The target is a DUF7793 domain-containing protein from Bizionia.

Target sequence: MNALILNKLDTVKFWIENDILFCKFNQLDYYFSEDEARFFLTKIEKLTKGNPMPCVIDARQFVGNFSPSAAKLFTASPIIENILVHAFIADTFNVKLLIGSFIRIFGQKAHMQIFNTPETALEYCIIAKNLRDA

Starting binder sequence: MSKERIDELIEEGIEKYKDLLTEAEKEKFRKILRKLMAEVVELFKVYAKEQGISPEDYDRELEDSLKAHRRNYLTFLIAAQ

Predicted complex (target, then binder):
């Protein structure tokens, strides 16, 4: 396992609770490489096992960026396209604008929305899951 | 913020990534960035009022925000090709 990727494991947390995928960024300055994007996509695939589910992305502590090749991997990935909805938590101007720019450029391939609080993001995911199951 | 300053910021950003861009892509990105950065300027007005950003700090904080988002927009636009 790449030593740089091992260090990044402490900076981004992934877990599943009640068939919702959660991703939480910690407050560290880092630059996503292509290798790190592949590692994260593999981790998401192993956790979800290919099942479509909503995802909560807590970006409130996000302090970083992506290489163009890393961004391309995320946006072209069938793993990301298989996510039912993407609910981003962002409550500062700069993070909201970053995520908004991402959604504007890539969001036509997936359902993505920004929420100010964990509670509203979770509600969105629960509604989306229930509508799919109905 | 003047349209001339926004154009300067766009050209500075494109220059940083010139080895990754064709001339056609540069022109395409100029048009897209001009629109996106104008949107940042408008949203920043609302943000600055909400946060009570002082008149002394306004221009500096707006320019810092534009420079940060310029990098992000270029990264995403290149990735979308």
């Amino acid at each position: 396992m790449n030593a740089l990727i091992l260090n990044k494991l402490d900076t981004v947390k992934f877990w599943i609770e009640n068939d919702i995928l959660f991703c939480k960024f910690n407050q560290l300055d880092y630059y996503f490489s292509e290798d790190e994007a592949r590692f994260f996509l593999t981790k998401i695939e192993k956790l979800t096992k290919g099942n479509p589910m909503p995802c909560v992305i807590d970006a409130r502590q996000f302090v970083g960026n992506f290489s163009p090749s890393a961004a391309k991997l995320f946006t072209a990935s069938p793993i990301i396209e298989n996510i039912l909805v993407h609910a981003f938590i962002a409550d500062t101007f700069n993070v909201k604008l970053l995520i908004g720019s991402f959604i504007r450029i890539f969001g036509q391939k997936a359902h993505m929305q920004i929420f100010n609080t964990p509670e509203t993001a979770l509600e969105y995911c629960i509604i989306a899951k229930n509508l799919r199951d109905a | 913020m003047s349209k001339e300053r926004i154009d300067e910021l766009i050209e500075e950003g494109i220059e940083k990534y010139k080895d990754l861009l064709t001339e056609a892509e540069k022109e395409k990105f100029r048009k897209i960035l001009r629109k996106l950065m104008a949107e940042v300027v408008e949203l920043f007005k609302v943000y600055a009022k909400e946060q009570g950003i002082s008149p002394e700090d306004y221009d500096r904080e707006l320019e810092d925000s534009l420079k940060a988002h310029r990098r992000n927009y270029l990264t995403f636009l290149i990735a979308a090709q």

All structures here are computed, and every effect comes from comparing predicted interfaces rather than from measurement.

## Candidate 1: Lys35Arg/Phe44Arg/Tyr47Gly

According to the structural model, Lys35Arg/Phe44Arg/Tyr47Gly decreases binding to the target. All three mutations lie in the binder's second helix, which loses two aromatic side chains. Neither this candidate nor the starting design can be placed confidently on the target, so contacts cannot explain the difference. The starting design remains the template, the best sequence so far and the one on which new mutations are made.

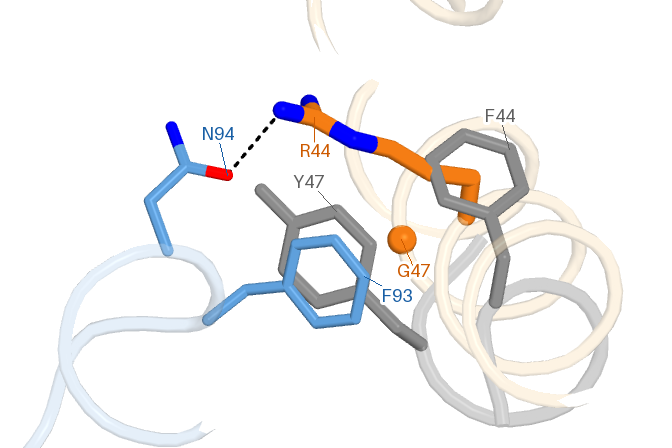
Phe44Arg and Tyr47Gly near target Phe93 and Asn94, with old side chains in gray, new ones in orange and target residues in blue. Only one of the repeated predictions is pictured each time, with dashes for its possible hydrogen bonds; the text counts only contacts that most of the models share.

## Candidate 2: Leu36Ala

Leu36Ala is expected to make a much better binder. The complex now has a credible pose, yet Ala36, in the second helix, makes no consistent contact with the target. The benefit is presumably indirect: a smaller side chain may let the binder's helices settle differently or approach the target more closely. This candidate becomes the template.

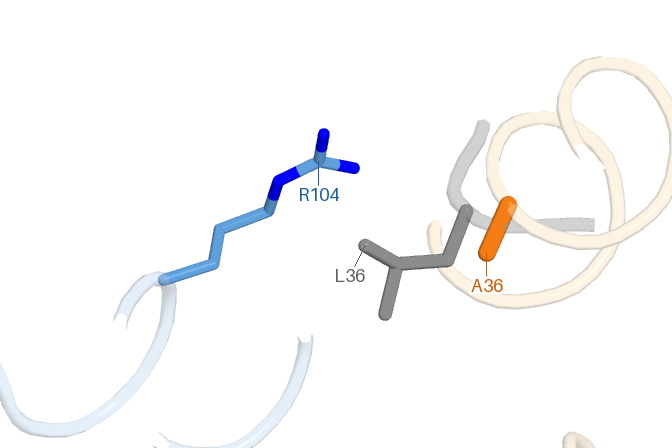
Leu36Ala, shown with target Arg104.

## Candidate 3: Arg71Gln/Thr75Glu

Next comes Arg71Gln/Thr75Glu, predicted to bind far more loosely than the template. In the binder's third helix, Arg71 rests against target Asn65, and Thr75 against target Phe66 and Pro68. Gln71 loses that contact, while Glu75 only grazes the loop and target Tyr31. Binder Ile78 also leaves target Pro68, and binder Ala79 leaves target Ala71 and Lys72. Burying a charge against nonpolar rings is costly, which may contribute, but either mutation could be responsible. Neither is kept.

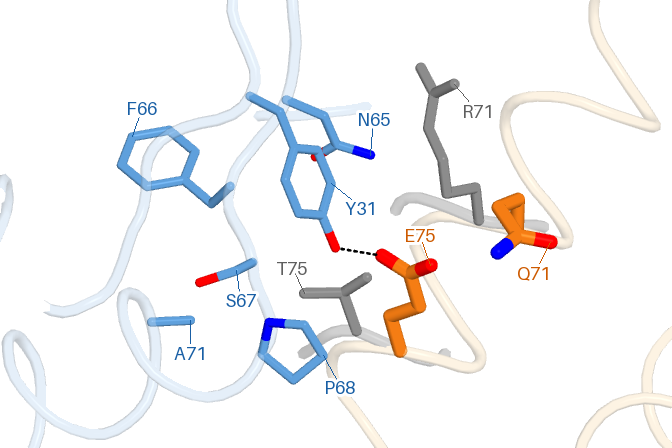
Thr75Glu and Arg71Gln beside target Tyr31, Asn65, Phe66 and Pro68.

## Candidate 4: Gln81Leu

The Gln81Leu mutation compromises predicted affinity for the target. The binder's last residue, Gln81, brushes target Lys72, whereas leucine finds no lasting partner. A polar side chain may suit this chain end better, although so faint a contact is a weak explanation. Gln81 stays.

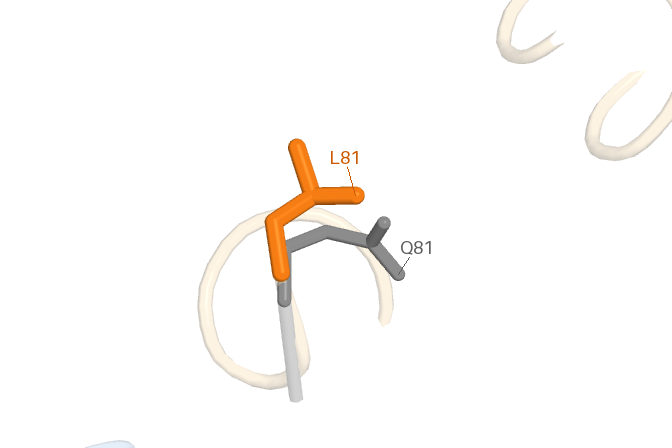
Gln81Leu, with no target residue close enough to be drawn.

## Candidate 5: Leu43Phe/Phe44Val/Phe76Gln

For Leu43Phe/Phe44Val/Phe76Gln, the predicted effect on binding is strongly unfavorable, and the model can no longer place the binder reliably. In the template, Leu43 and Phe44 of the second helix both press on target Phe93. Phe76, in the third helix, nestles among target Phe66, Ala71, Leu98, Ser101, Phe102, Ile105 and Phe106. Polar glutamine seems a poor fit for that largely hydrophobic pocket, but the packing around target Phe93 is altered too, so the blame cannot be assigned. The template is unchanged.

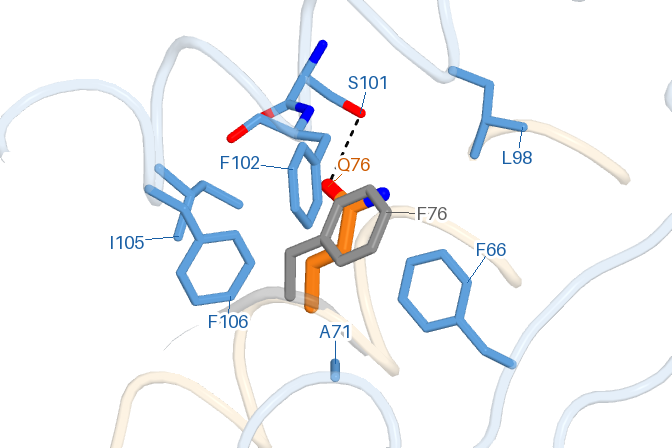
Phe76Gln among target Phe66, Leu98, Phe102, Ile105 and Phe106.

## Candidate 6: Ala80Gly

The computed result for Ala80Gly is weaker binding. Near the end of the binder's third helix, the methyl group of Ala80 lies against target Phe106, which glycine hardly reaches. Glycine also tends to destabilize helices, so both lost packing and added flexibility may matter. Ala80 is retained.

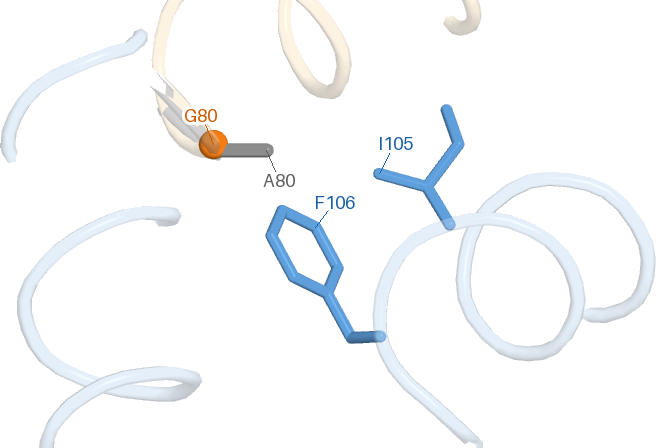
Ala80Gly next to target Ile105 and Phe106.

## Candidate 7: Asn72Trp/Thr75Tyr

In the structural model, Asn72Trp/Thr75Tyr greatly decreases binding and leaves no dependable pose. Binder Asn72 normally sits against target Leu98, and Thr75, one helical turn along, against target Phe66 and Pro68. Large aromatic rings at these close-fitting positions plausibly hold the helix away from the target, though one ring alone might be enough. Both mutations are dropped.

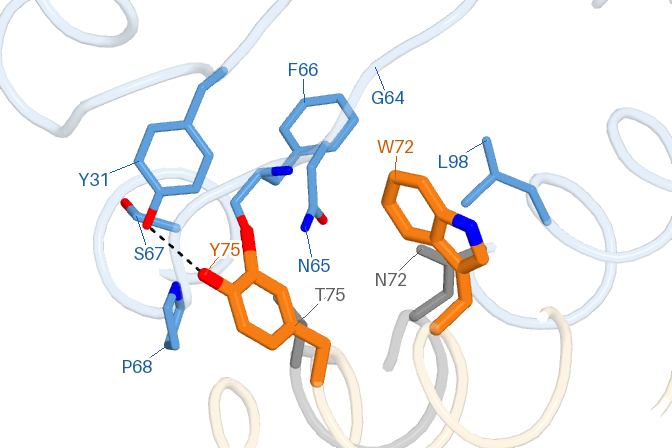
Thr75Tyr and Asn72Trp with target Asn65, Phe66, Pro68 and Leu98.

## Candidate 8: Tyr47Phe

Tyr47Phe probably makes a worse binder, judging by the prediction. This second-helix position meets target Phe93 with either ring, so the contacts do not account for the decline. Only a hydroxyl group is removed, which suggests that some polarity is useful here. The template keeps Tyr47.

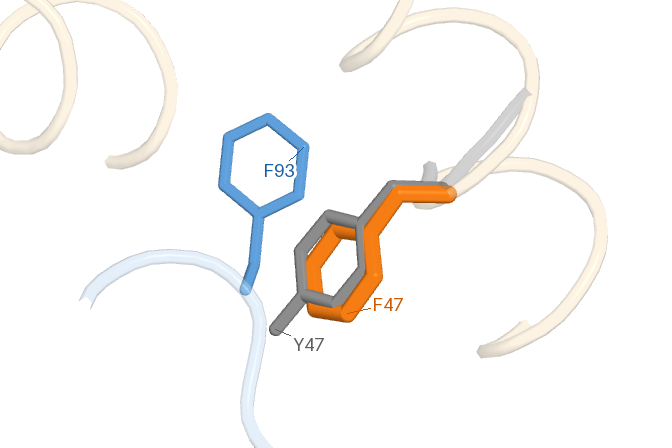
Tyr47Phe beside target Phe93.

## Candidate 9: Arg70Ile/Thr75Ile

With Arg70Ile/Thr75Ile, the binder is predicted to hold the target more tightly than the template does. Binder position 70 has no stable contact before or after. Ile75 keeps the contact with target Pro68 but not Phe66, and binder Val40 and Ser65 lose theirs with target Phe93, so the gain does not come with additional contacts.

Isoleucine branches at the beta carbon, as threonine does, but is wholly nonpolar and may suit the proline ring better. An indirect effect of Ile70 is also possible. Both mutations enter the template.

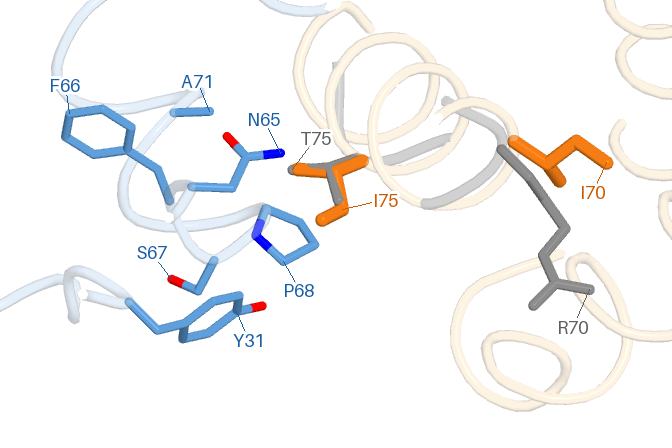
Thr75Ile and Arg70Ile, shown with target Asn65, Phe66, Ser67 and Pro68.

## Candidate 10: Ala80Met

The Ala80Met mutation severely compromises modelled affinity. Binder Ala80 touches only target Phe106, while methionine reaches Ile105 as well, and binder Phe76 picks up target Phe66. Touching more residues need not mean fitting better. Since glycine also fares worse here, the space may be about right for a methyl group, with a longer side chain displacing the helix end. Ala80 stays.

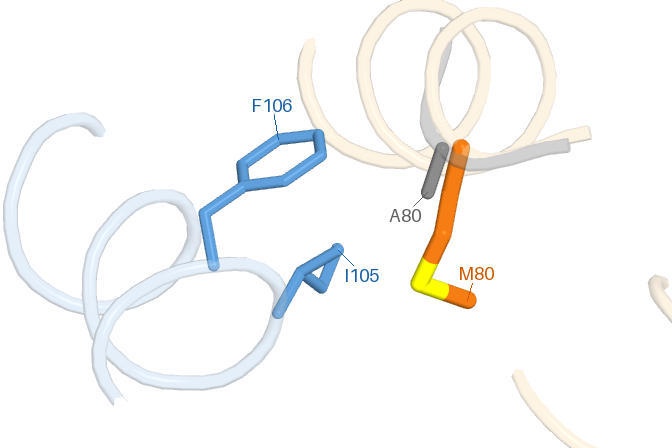
Ala80Met against target Ile105 and Phe106.

## Candidate 11: Tyr47His

The predicted effect of Tyr47His is roughly neutral. Histidine lies against target Phe93 just as the binder's tyrosine does. Both offer a flat ring with a polar group, which may be why histidine is tolerated where phenylalanine is not as good. With no clear gain, the template stays as it is.

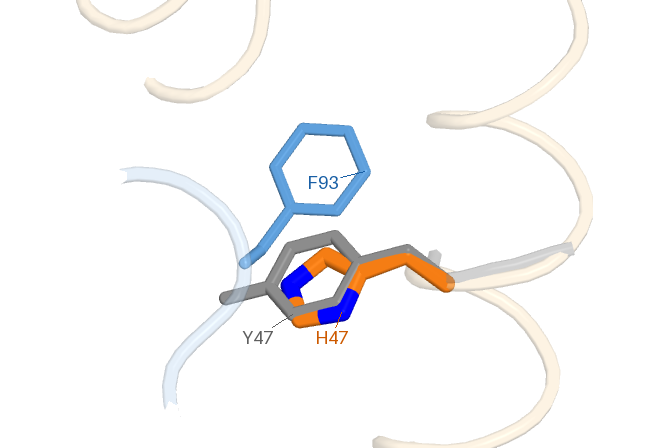
Tyr47His beside target Phe93.

## Candidate 12: Glu39Trp/Tyr73Val

Much weaker binding is computed for Glu39Trp/Tyr73Val. Glu39, in the binder's second helix, forms a salt bridge with target Arg104, which uncharged tryptophan merely skims. In the third helix, Tyr73 covers target Ser101 and Ile105, and the shorter valine scarcely reaches them. Binder Phe76 gains target Phe66, but that evidently does not compensate. Losing the charge pair is a plausible cause, though it cannot be separated from the change at position 73. Neither mutation is carried forward.

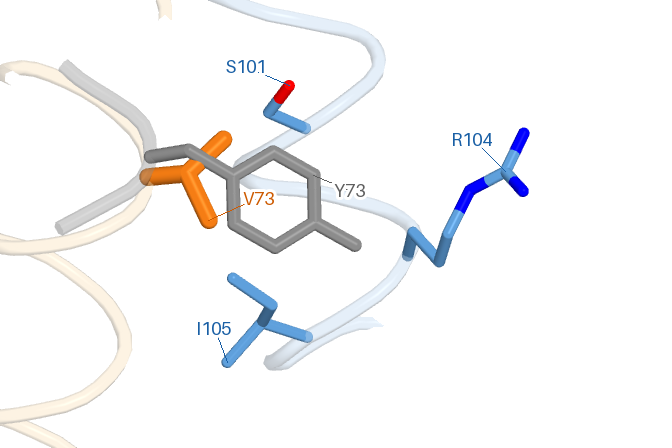
Tyr73Val near target Ser101, Arg104 and Ile105.

## Candidate 13: Val40Leu/His69Arg/Phe76Leu

According to the model, Val40Leu/His69Arg/Phe76Leu sharply reduces binding. Binder positions 40 and 69 both stay in touch with target Leu97, but Arg69 brings a positive charge close to target Arg104. Leu76 still meets target Ser101, Phe102, Ile105 and Phe106, while losing the contacts that phenylalanine makes with target Asn65 and Leu98. Charge repulsion and an underfilled pocket are both reasonable explanations, and the larger Leu40 cannot be ruled out. The template stands.

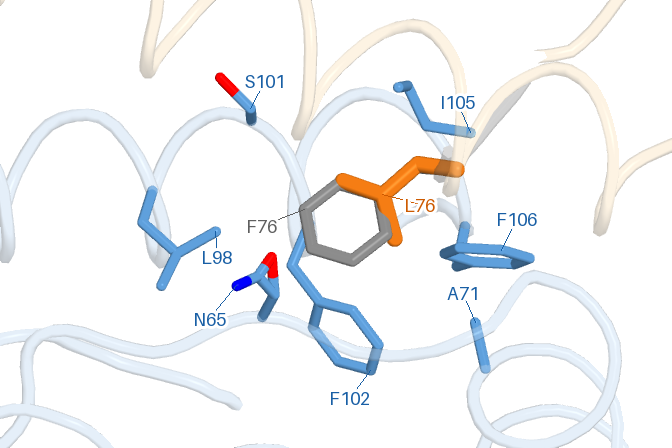
Phe76Leu among target Asn65, Leu98, Ser101, Phe102, Ile105 and Phe106.

## Candidate 14: Tyr47His/Ala68Leu/Tyr73Met

Tyr47His/Ala68Leu/Tyr73Met is expected to make a better binder. His47 maintains the contact with target Phe93. In the binder's third helix, Leu68 reaches target Asn94, where alanine has no regular partner, while Met73 touches target Ser101 and Ile105 more lightly than tyrosine. Binder Arg71 also gains a hydrogen bond to target Asn65, and binder Phe76 gains packing against target Phe66.

Tyr47His alone is about neutral, so the benefit probably involves the other mutations. The extra reach of Leu68 is an appealing explanation, but Met73 may help the helix settle. All three pass into the template.

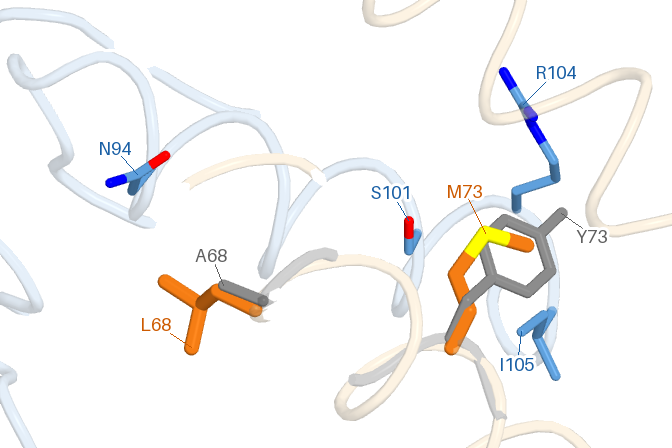
Tyr73Met and Ala68Leu with target Asn94, Ser101, Arg104 and Ile105.

## Candidate 15: Ile75Met

Here the mutation is Ile75Met, and the binder is predicted to be far looser than the template. Binder Ile75 now lies against target Phe66 and Pro68. Methionine adds target Ser67, and binder Val40 regains target Phe93. However, binder Arg71 loses its hydrogen bond to target Asn65, and binder Phe76 parts from target Phe66. The longer side chain seems to disturb its neighbors' fit against the loop. Together with the glutamate and tyrosine candidates, this suggests a preference for a compact, branched residue. Ile75 is kept.

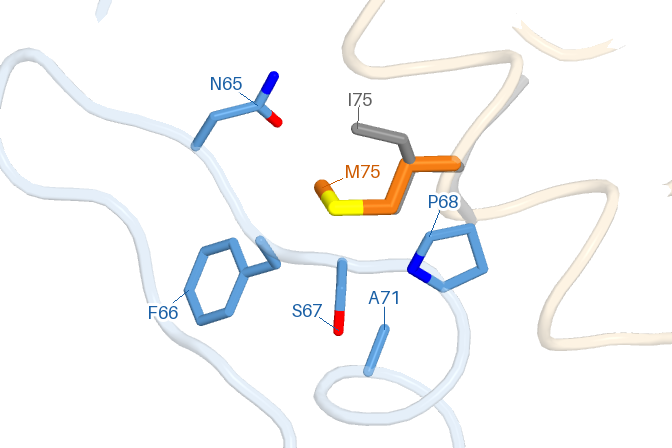
Ile75Met along target Asn65, Phe66, Ser67 and Pro68.

## Candidate 16: Ala80Leu

The Ala80Leu mutation greatly lowers predicted affinity. Leucine contacts target Phe106 as alanine does, but binder Leu77 loses target Ile105, and binder Arg71 no longer packs against target Asn65. As with methionine, extra bulk at position 80 appears to shift the third helix, here with effects more than two turns away. The template keeps Ala80.

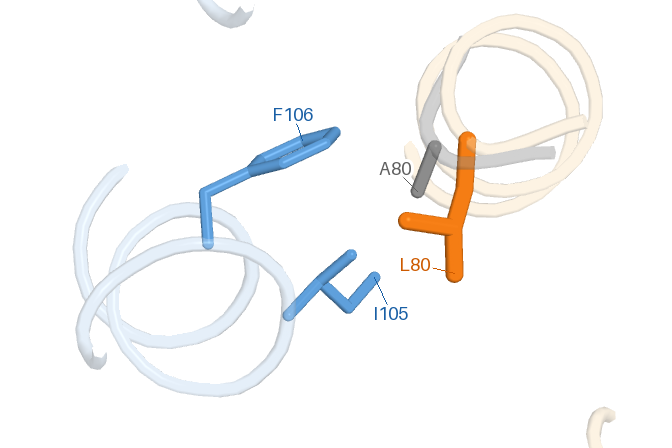
Ala80Leu next to target Ile105 and Phe106.

## Candidate 17: Leu77Phe/Ala80Ser

For Leu77Phe/Ala80Ser, the modelled effect on binding is very unfavorable. Binder Leu77 sits well against target Ile105, whereas the larger, more rigid phenylalanine makes only glancing contact. Ser80 still meets target Phe106, but brings a hydroxyl group to a nonpolar surface. Either change could spoil the fit of this helix end, and neither is adopted.

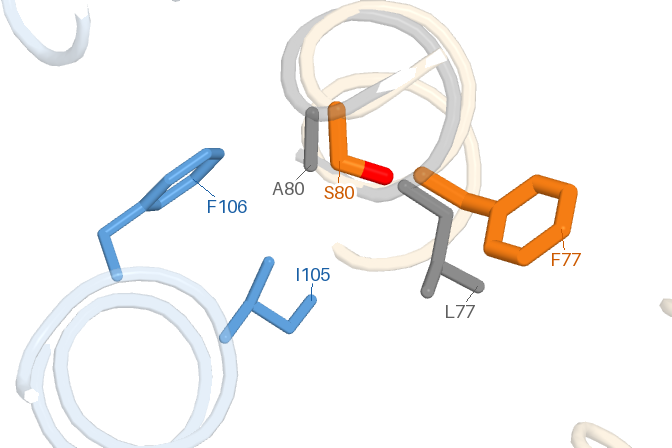
Ala80Ser and Leu77Phe beside target Ile105 and Phe106.

## Candidate 18: Glu39Thr/Phe44Leu/Asn72Ser

The computation gives Glu39Thr/Phe44Leu/Asn72Ser much weaker binding. Binder Thr39 cannot form the salt bridge with target Arg104, while Leu44 retains the contact with target Phe93. Ser72 stays against target Leu98 and adds a hydrogen bond to target Asn65.

Elsewhere, binder Leu20 gains target Pro68, but binder Val40, Leu68 and Arg71 lose their packing against target Leu97, Asn94 and Asn65, respectively. Both candidates that remove Glu39 fare badly, which points to the salt bridge, although neither tests it alone. The template is retained.

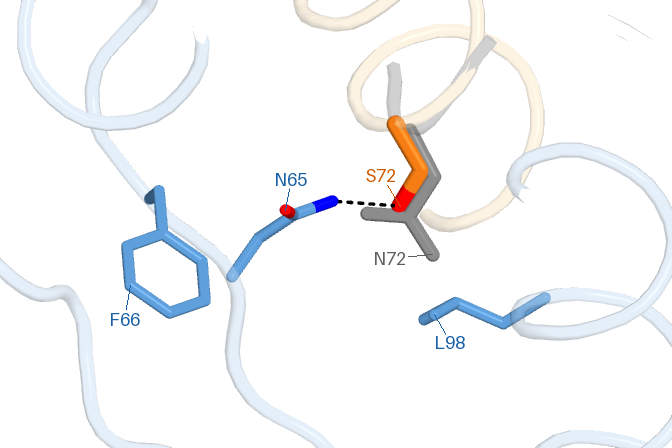
Asn72Ser with target Asn65, Phe66 and Leu98.

## The final design

The best design overall is candidate 14, which carries Leu36Ala/Tyr47His/Ala68Leu/Arg70Ile/Tyr73Met/Thr75Ile. It is predicted to bind far better than the starting design, and its interface is modelled with confidence.

Final binder sequence: MSKERIDELIEEGIEKYKDLLTEAEKEKFRKILRKAMAEVVELFKVHAKEQGISPEDYDRELEDSLKLHIRNMLIFLIAAQ

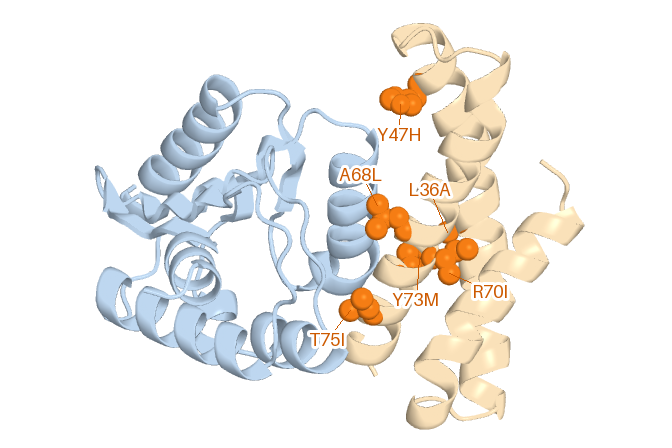
The whole final complex, with the target in pale blue, the binder in pale orange and the side chains that differ from the start as orange spheres.

## What this target wants from a binder

The predictions favor a helix fitted closely between the target's helical surface, from Phe93 to Phe106, and its loop around Phe66. At the center is binder Phe76, whose large ring meets target Phe66, Leu98, Ser101, Phe102, Ile105 and Phe106. Around it, the favored binder residues are a compact, branched Ile75 against target Phe66 and Pro68, Leu77 against target Ile105, and a small Ala80 against target Phe106. Binder Tyr17 and Ile78 also cover target Pro68, and binder Ala79 meets target Ala71 and Lys72, though none of the three is tested by mutation.

The binder's second helix encloses target Phe93 with Leu43, Phe44 and a polar ring at position 47, either histidine or tyrosine. Binder Val40 rests on target Leu97, and alanine is strongly favored over leucine at binder position 36 despite having no steady contact.

Polar partners complete the predicted interface: binder Glu39 pairs with target Arg104, and binder Ser65, His69 and Arg71 form hydrogen bonds to target Asn94, Ser101 and Asn65, respectively. Binder Leu68 adds packing against target Asn94, and the modestly sized Asn72 against target Leu98.

The predictions argue most directly against glycine or bulk at binder position 80, methionine at 75, phenylalanine at 47 and leucine at 81. With less certainty, since these changes come in combinations, they discourage shrinking Phe76, removing Glu39, placing a positive charge near target Arg104, large rings at binder positions 72, 75 or 77, and a negative charge at 75. On this surface, they favor side chains that fit without displacing their neighbors over those that simply touch more of the target.